The target was a Bacillota ribosomal protein of the L7Ae/L30e/S12e/Gadd45 family.

Target sequence: MLEKLQHAKKVIGIKETKKALKQGEVTVLYIAKDAAKNVVEPIEELAKEQNIAIVPVDSMKKLGQACGIDVAAAVAATIK

Starting minibinder: MSEKGKYALQVLAAMYWSQGSEAAENRFYLIAQMYFDASEISEVVKEARQGKHKEFLPAAKQFKDGDELMKELLQ

Predicted complex (target, then binder):
């Protein structure tokens, strides 16, 4: 599942993911379990309003690795 | 990424990388991701891993936290 994320069409990080959600472009949302709840909560709320699947990831480090980048990521999303 | 944006991110890295903990690095990423995309952040993180963030420490000391830093440097 996370292996497919590396090759998927995606956005990474809070700014880009929030923008994609507002544009209705997100298919699946990924959230790291160790990301601060208050920081990711607005993104979670937007996804729930749109009935978008939310996939928890064990850590920001693992999510960054799954996205094929060398930085930790709090959130990421696949896009249409 | 603008020179202003890169400078702000470099100062942010100095603030949190100087603490040397995973918690501080995670705080850096949480704040940085509000303003920058992953490639912009990766560039600065690469420099920080080489110790280059240290030249921005005097600037970082002018701010109480990363939220104030971003507000002041990106306006």
């Amino acid at each position: 599942m996370l292996e497919k994320l590396q090759h998927a069409k995606k956005v990474i990080g809070i700014k880009e993911t929030k923008k994609a959600l507002k544009q209705g472009e997100v298919t699946v949302l990924y959230i790291a379990k160790d990301a601060a709840k208050n920081v990711v909560e607005p993104i979670e709320e937007l996804a729930k309003e749109q009935n978008i699947a939310i996939v928890p990831v064990d850590s920001m480090k693992k999510l960054g690795q799954a996205c094929g980048i060398d930085v930790a990521a709090a959130v990421a999303a696949t896009i249409k | 990424m603008s020179e202003k944006g890169k400078y702000a991110l470099q100062v942010l890295a100095a603030m949190y990388w100087s603490q040397g903990s995973e918690a501080a690095e995670n705080r850096f990423y949480l704040i940085a991701q509000m303003y920058f995309d992953a490639s912009e952040i990766s560039e600065v993180v690469k420099e920080a891993r080489q110790g280059k963030h240290k030249e921005f420490l005097p600037a970082a000391k002018q701010f109480k936290d990363g939220d104030e830093l971003m507000k002041e440097l990106l306006q």

All structures and outcomes here were predicted rather than measured, and real binding may differ.

The first round made Q33->E + A38->T in the binder's second and third helices, a pair best thought of as an upgrade to predicted binding. The starting design had no reliable placement on the target, whereas this variant settled into a defined site. E33 lay against target G13, I14, A73 and A74 and hydrogen-bonded to the backbone of I14 and A74, while its own backbone bonded to that of target K15. T38 hydrogen-bonded to the backbone of target I12 and touched target I69. A carboxylate is well suited to accepting bonds from backbone NH groups, and threonine offers a hydroxyl that alanine lacks, so either substitution could have contributed. Both were carried forward in the current lead.

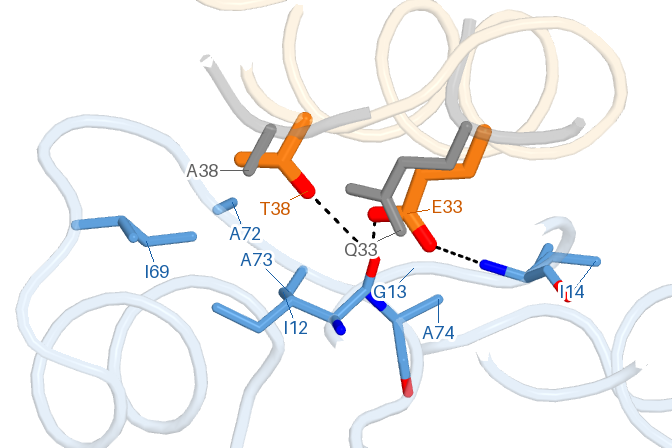
Q33->E + A38->T near target I12, G13, I14, I69 and A74, with old side chains gray, new ones orange and target residues blue. These views use one predicted model apiece and draw its polar contacts as dashes; the discussion ignores those that don't recur across predictions.

The second round tried N26->I + E33->L, both in the second helix. Against the target, they made for a far worse predicted binder. N26 had hydrogen-bonded to target D34 and rested on target M60, while E33 had held the target backbone. Neither hydrocarbon replacement could form side-chain hydrogen bonds, which plausibly explained why the binder no longer had a dependable position. The pair was discarded.

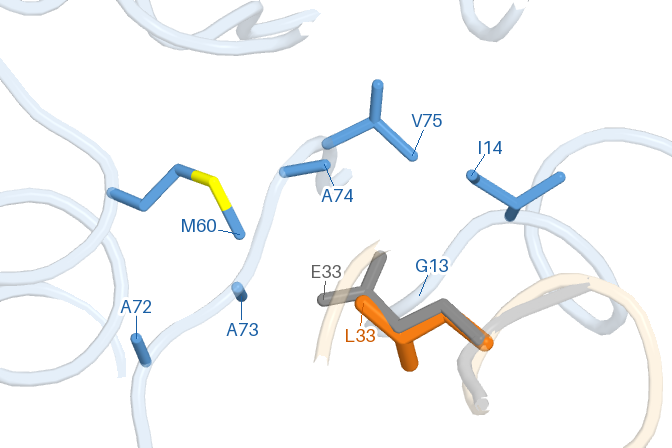
E33->L, overlaid on the earlier design's pose, beside target G13, I14, A73 and A74.

The third round brought E33->D + R49->K. On this prediction, the pair would make binding much weaker. In the current lead, R49 reached from the third helix to hydrogen-bond with the backbone of target D70. Both substitutions preserved charge, yet the complex became uncertain. Aspartate is a methylene shorter than glutamate, and lysine lacks arginine's broad guanidinium group, so reach or geometry seemed to matter at one or both sites.

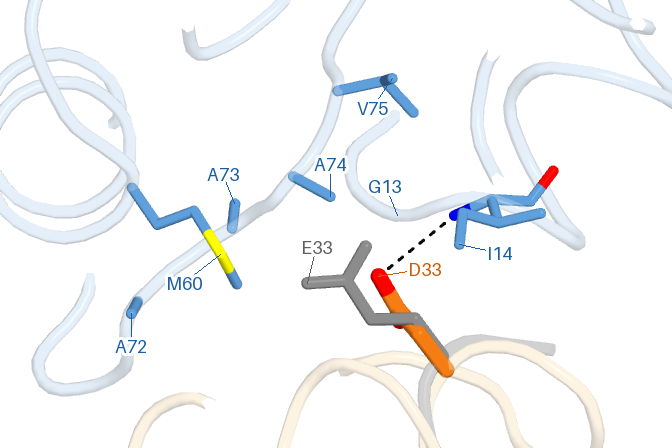
E33->D with target G13, I14, M60, A73 and A74.

The fourth round, E33->D + Q50->P, amounted to a large downgrade to computed binding. Binder Q50 had made no lasting contact with the target, but proline could have disturbed the third helix next to R49. The shortened acid at position 33 was an equally reasonable suspect, and without a trustworthy bound structure the two could not be separated.

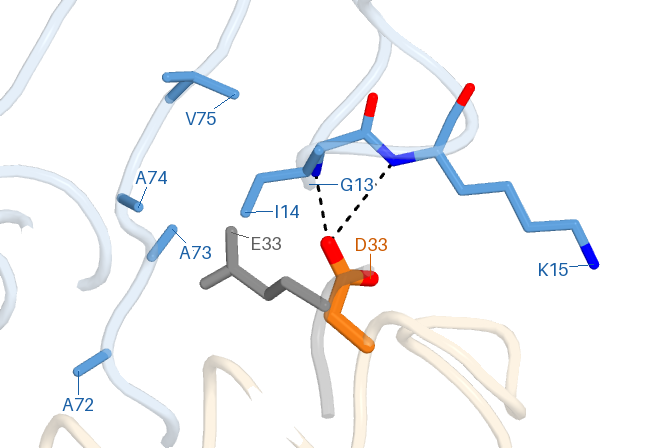
E33->D with target G13, I14, K15, A73 and A74.

In the fifth round, E33->D + A48->I made for a worse modelled binder against the target. Binder A48, in the third helix, had no regular partner on the target, and the variant again could not be placed with confidence. The decline was milder than with the earlier aspartate pairs, for reasons the contacts did not reveal. Its recurrence with different companions nevertheless pointed toward the loss of E33.

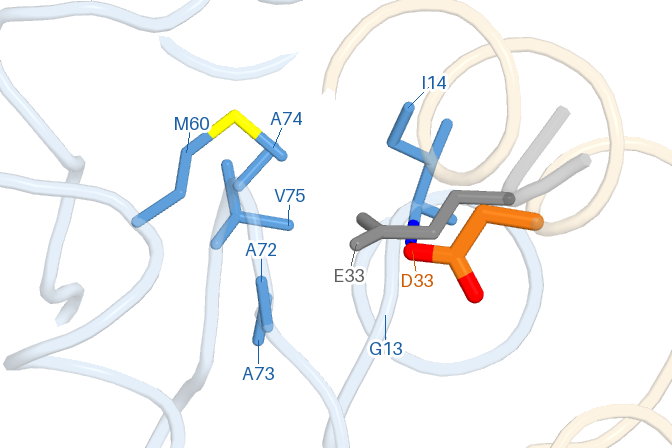
E33->D beside target G13, I14, M60 and A72 through V75.

The sixth round combined Y29->R + E33->L, which on this prediction would leave binding far weaker. Y29, a helical turn from E33, had laid its ring against target M60, V71 and A72. Arginine brought a flexible, charged side chain to that nonpolar patch, while leucine removed the neighboring carboxylate. Either mismatch might have cost the binder its defined placement, and the current lead stood.

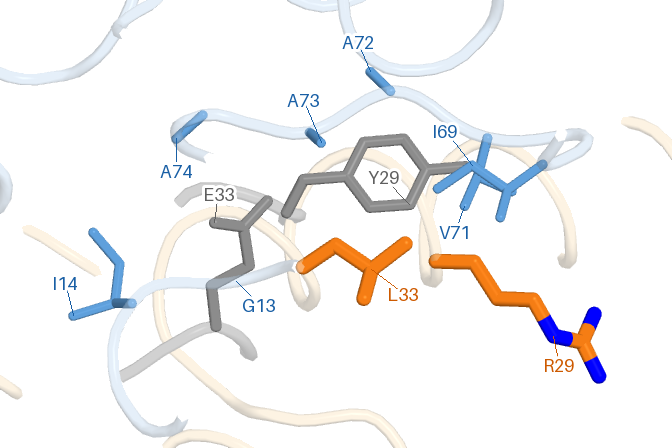
Y29->R + E33->L among target G13, I14, V71, A72 and A74.

The seventh round changed only M34->Q, in the second helix, and counted as an upgrade to expected binding. Methionine had touched target I14. Glutamine kept that contact and also reached target V39, while binder L30 gained a contact with target A36. No new hydrogen bond appeared, so the benefit probably came from a better local fit, perhaps helped by an amide's tolerance of partial exposure to water. Q34 joined the current lead.

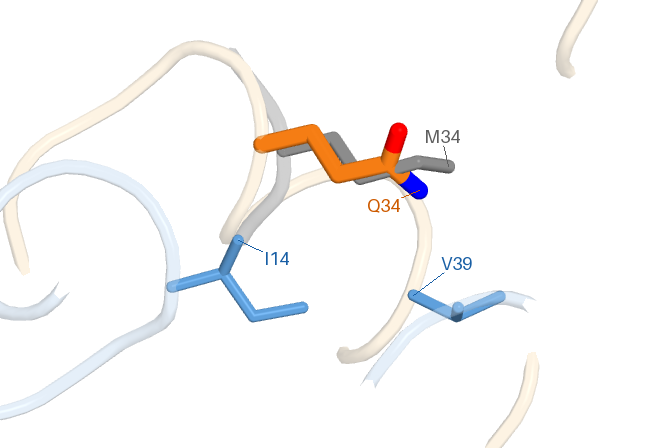
M34->Q beside target I14 and V39.

The eighth round tested E33->K + R49->Q. Against the target, this gave a much poorer predicted binder, with no well-defined bound arrangement. Lysine put a positive hydrogen-bond donor where glutamate had engaged the backbone of target I14 and A74, a site that apparently called for an acceptor. Glutamine may also have been too short to replace arginine's bond to target D70. Neither was kept.

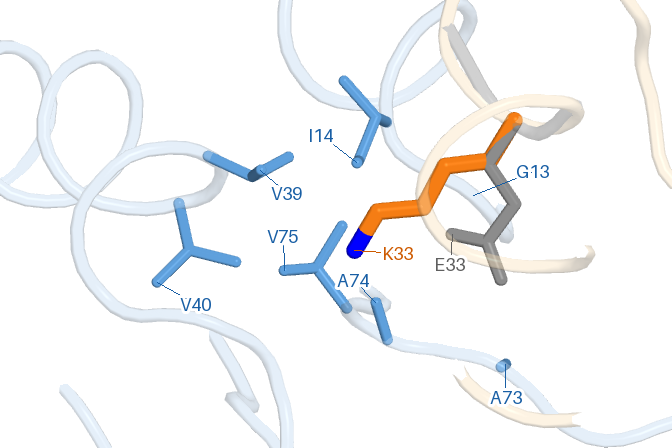
E33->K, superimposed on the earlier design's pose, near target G13, I14, A73 and A74.

The ninth round made A48->V alone. On this prediction, binding would be about the same. Neither alanine nor valine consistently touched the target from this third-helix position, so the added bulk presumably had little to act on. Binder T38 lost its contact with target I69 at no evident cost. The current lead retained A48.

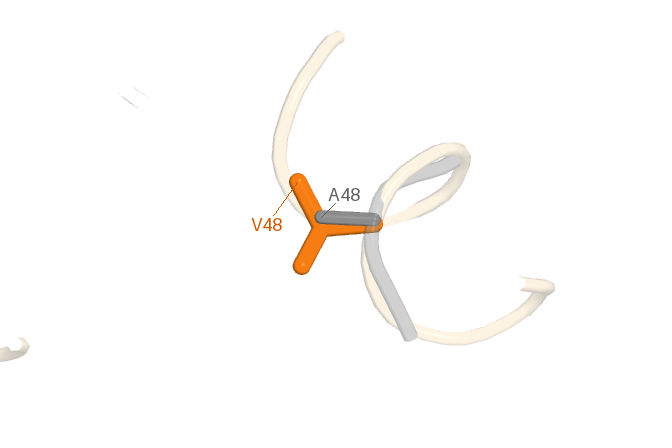
A48->V, with no target residue near enough to be drawn.

The tenth round paired E33->D + Y35->I, best read as a steep downgrade to modelled binding. This time the complex remained defined enough to inspect. D33 still touched target G13 and I14 and kept the bonds to the backbone of I14 and K15, but it lost the packing against target A73 and A74 and the hydrogen bond to A74. Glutamate's extra length thus appeared necessary to bridge these separate stretches of target chain. Binder I35 preserved the backbone bond that tyrosine had made to target K15, although it could not be cleared of blame. Elsewhere, binder Y29, L30 and T38 parted from target M60, V39 and I69, respectively.

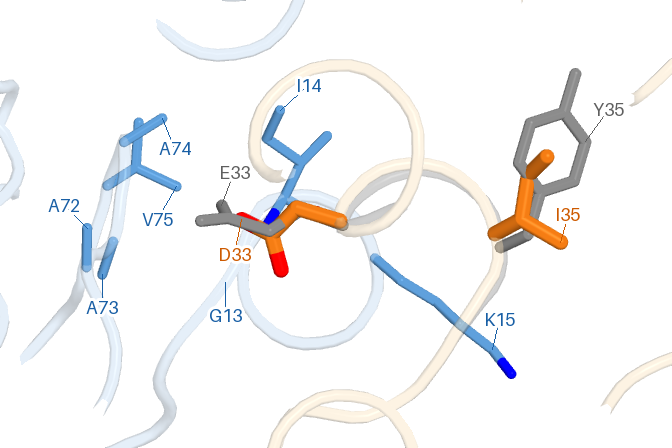
E33->D + Y35->I with target G13, I14, K15, A73 and A74.

In the eleventh round, Y29->W + R49->S made for a far worse binder in the computation, and its position on the target became unreliable. Tryptophan kept an aromatic surface but may have been too bulky for tyrosine's place against target M60, V71 and A72. Serine was probably too short to reach the backbone of target D70 as arginine had. The pairing left open whether tryptophan alone could be tolerated.

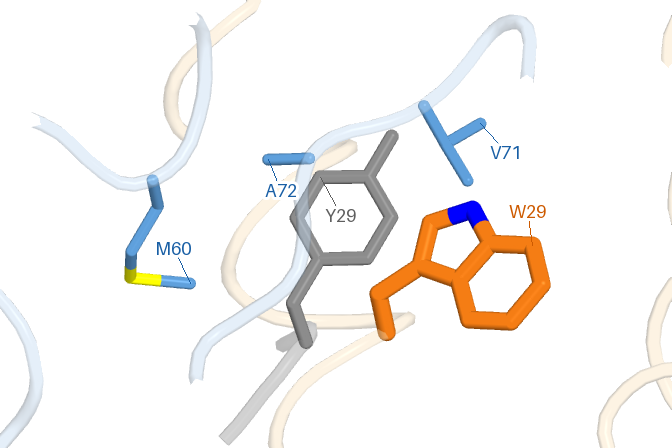
Y29->W beside target M60, V71 and A72.

The twelfth round introduced V45->R in the third helix. By this prediction, it would weaken binding greatly. Arginine still touched target V71, as valine had, but more distant contacts shifted. Binder Y29 left target M60, and T38 exchanged its hydrogen bond to the backbone of target I12 for simple packing. A long, charged residue in place of a compact hydrophobic one seemed to have altered how the helices sat on the target. V45 stayed.

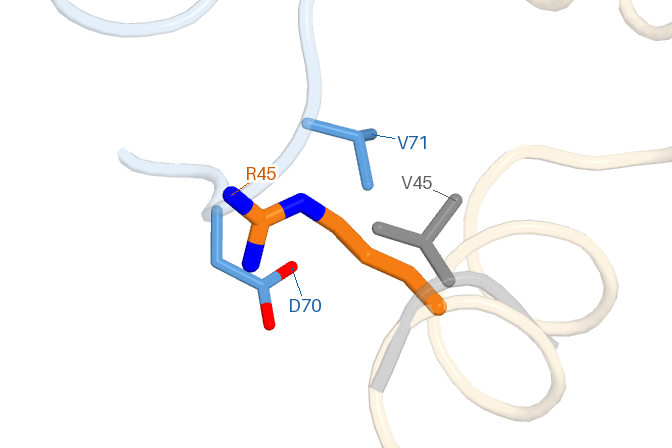
V45->R next to target D70 and V71.

The thirteenth round, L30->M + R49->D, represented a major downgrade to predicted binding. In the second helix, methionine retained leucine's contacts with target A35, A36, V39 and M60 and added target A74. Aspartate at position 49 lost the bond to the backbone of target D70 and found no stable substitute. That loss, possibly compounded by repulsion between the acids, was the likelier cause, though neither substitution was tested alone.

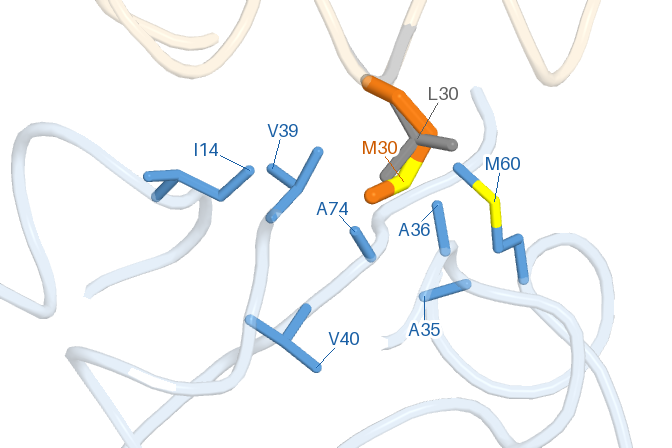
L30->M among target A35, A36, V39, M60 and A74.

The fourteenth round made the single substitution E33->F. Against the target, it produced a far worse expected binder. The ring found contacts with target I12, G13, V71 and A73, and the main-chain bond to target K15 survived, but the hydrogen bonds to target I14 and A74 vanished. Binder Y29, Q34 and D37 also lost touch with target M60, V39 and E16, respectively. With no accompanying substitution, this was the clearest sign that nonpolar bulk could not stand in for the glutamate.

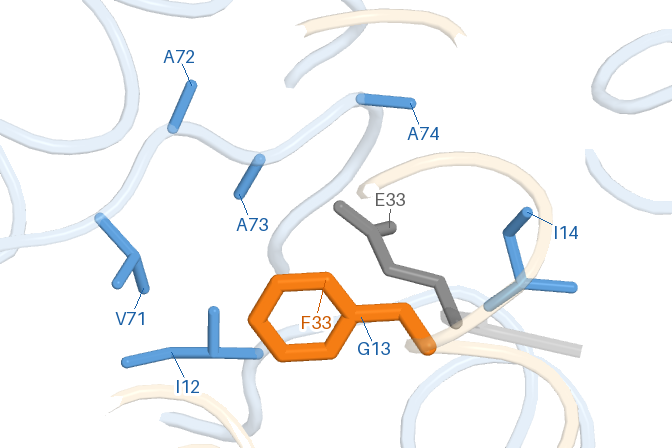
E33->F amid target I12, G13, I14, V71, A73 and A74.

The fifteenth round tried L30->Q, which on this prediction would make binding little different. Glutamine stayed against target A35 and M60 and formed a hydrogen bond to the backbone of target A36, but both it and binder Q34 were now out of contact with target V39. The polar gain appeared roughly to offset the lost packing, and the current lead kept its leucine.

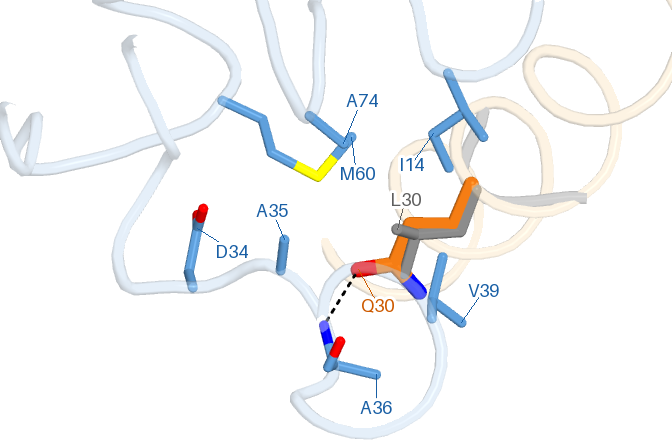
L30->Q near target A35, A36, V39 and M60.

The sixteenth round joined Q10->K + L30->E and could be regarded as an upgrade to computed binding. E30 hydrogen-bonded to the backbone of target A36 and remained against V39, giving up leucine's contacts with target A35 and M60. Binder Q34 and T38 lost their contacts with target V39 and I69, respectively. A carboxylate may have made a better backbone partner than glutamine's neutral amide. Position 10, in the first helix, had no persistent target contact before or after, but an indirect contribution from lysine could not be excluded. Both substitutions entered the current lead.

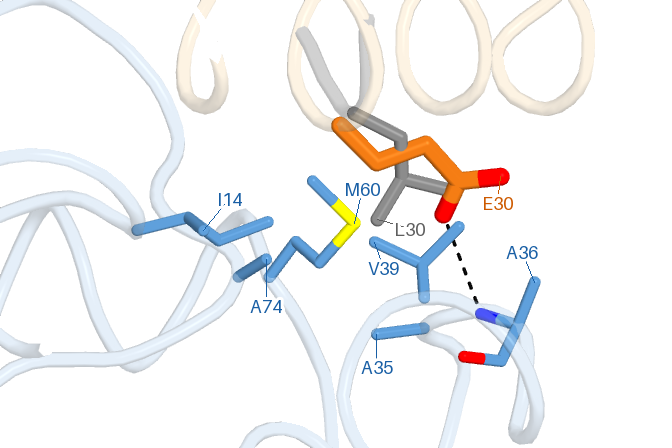
L30->E near target A35, A36, V39 and M60.

In the seventeenth round, S42->D made for a much worse predicted binder against the target. From the third helix, serine had hydrogen-bonded to target D70. Aspartate replaced that small hydroxyl with a negative charge facing another acid, a likely reason that no convincing bound arrangement remained. S42 was retained.

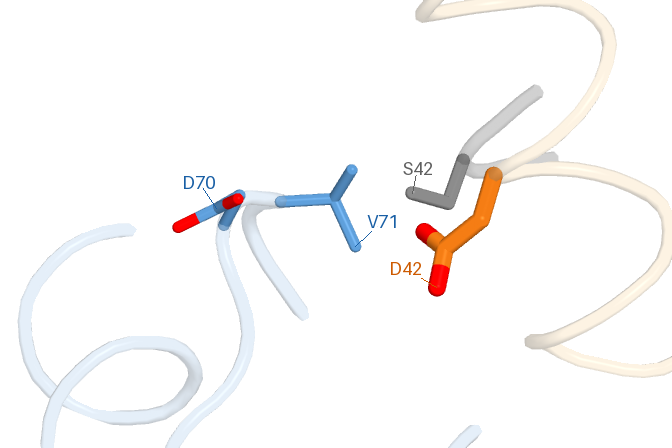
S42->D beside target D70 and V71.

The best design overall came from the sixteenth round. It carried Q10->K + L30->E + Q33->E + M34->Q + A38->T, had a confidently modelled interface, and was predicted to bind far better than the start.

Final sequence: MSEKGKYALKVLAAMYWSQGSEAAENRFYEIAEQYFDTSEISEVVKEARQGKHKEFLPAAKQFKDGDELMKELLQ

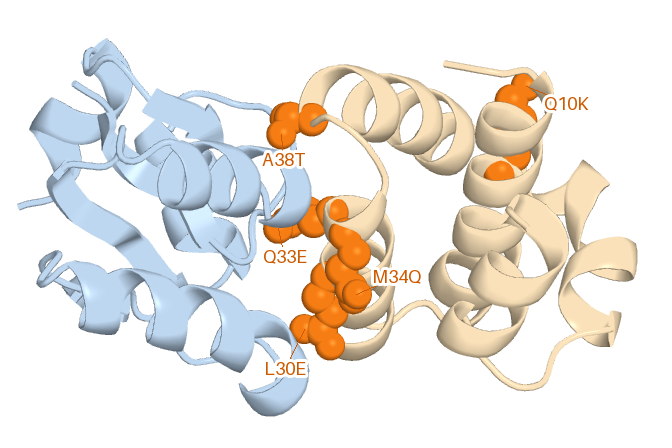
The whole final complex, with the target pale blue, the binder pale orange and side chains that differ from the start shown as orange spheres.

The predictions favored a binder whose second and third helices offered polar side chains to the target's exposed backbone. Glutamate at binder position 33, bridging target I14 and A74, had the strongest support, since every variant with aspartate, leucine, lysine or phenylalanine there fared worse. Binder E30, T38 and R49 followed the same principle at target A36, I12 and D70, although the evidence for each came from paired substitutions. Around these bonds, the predictions favored a small hydroxyl at binder position 42 facing target D70, a compact hydrophobic residue at 45 against target V71, and glutamine at 34 beside target I14. The best design also kept the Y29 ring on target M60, V71 and A72, the N26 amide bonded to target D34, and a salt bridge from D37 to target K15. The changes to avoid, on these predictions, were shortening or removing the acid at 33, placing an acid at 42, putting a long charged residue at 45 and, less certainly, giving up the arginine at 49.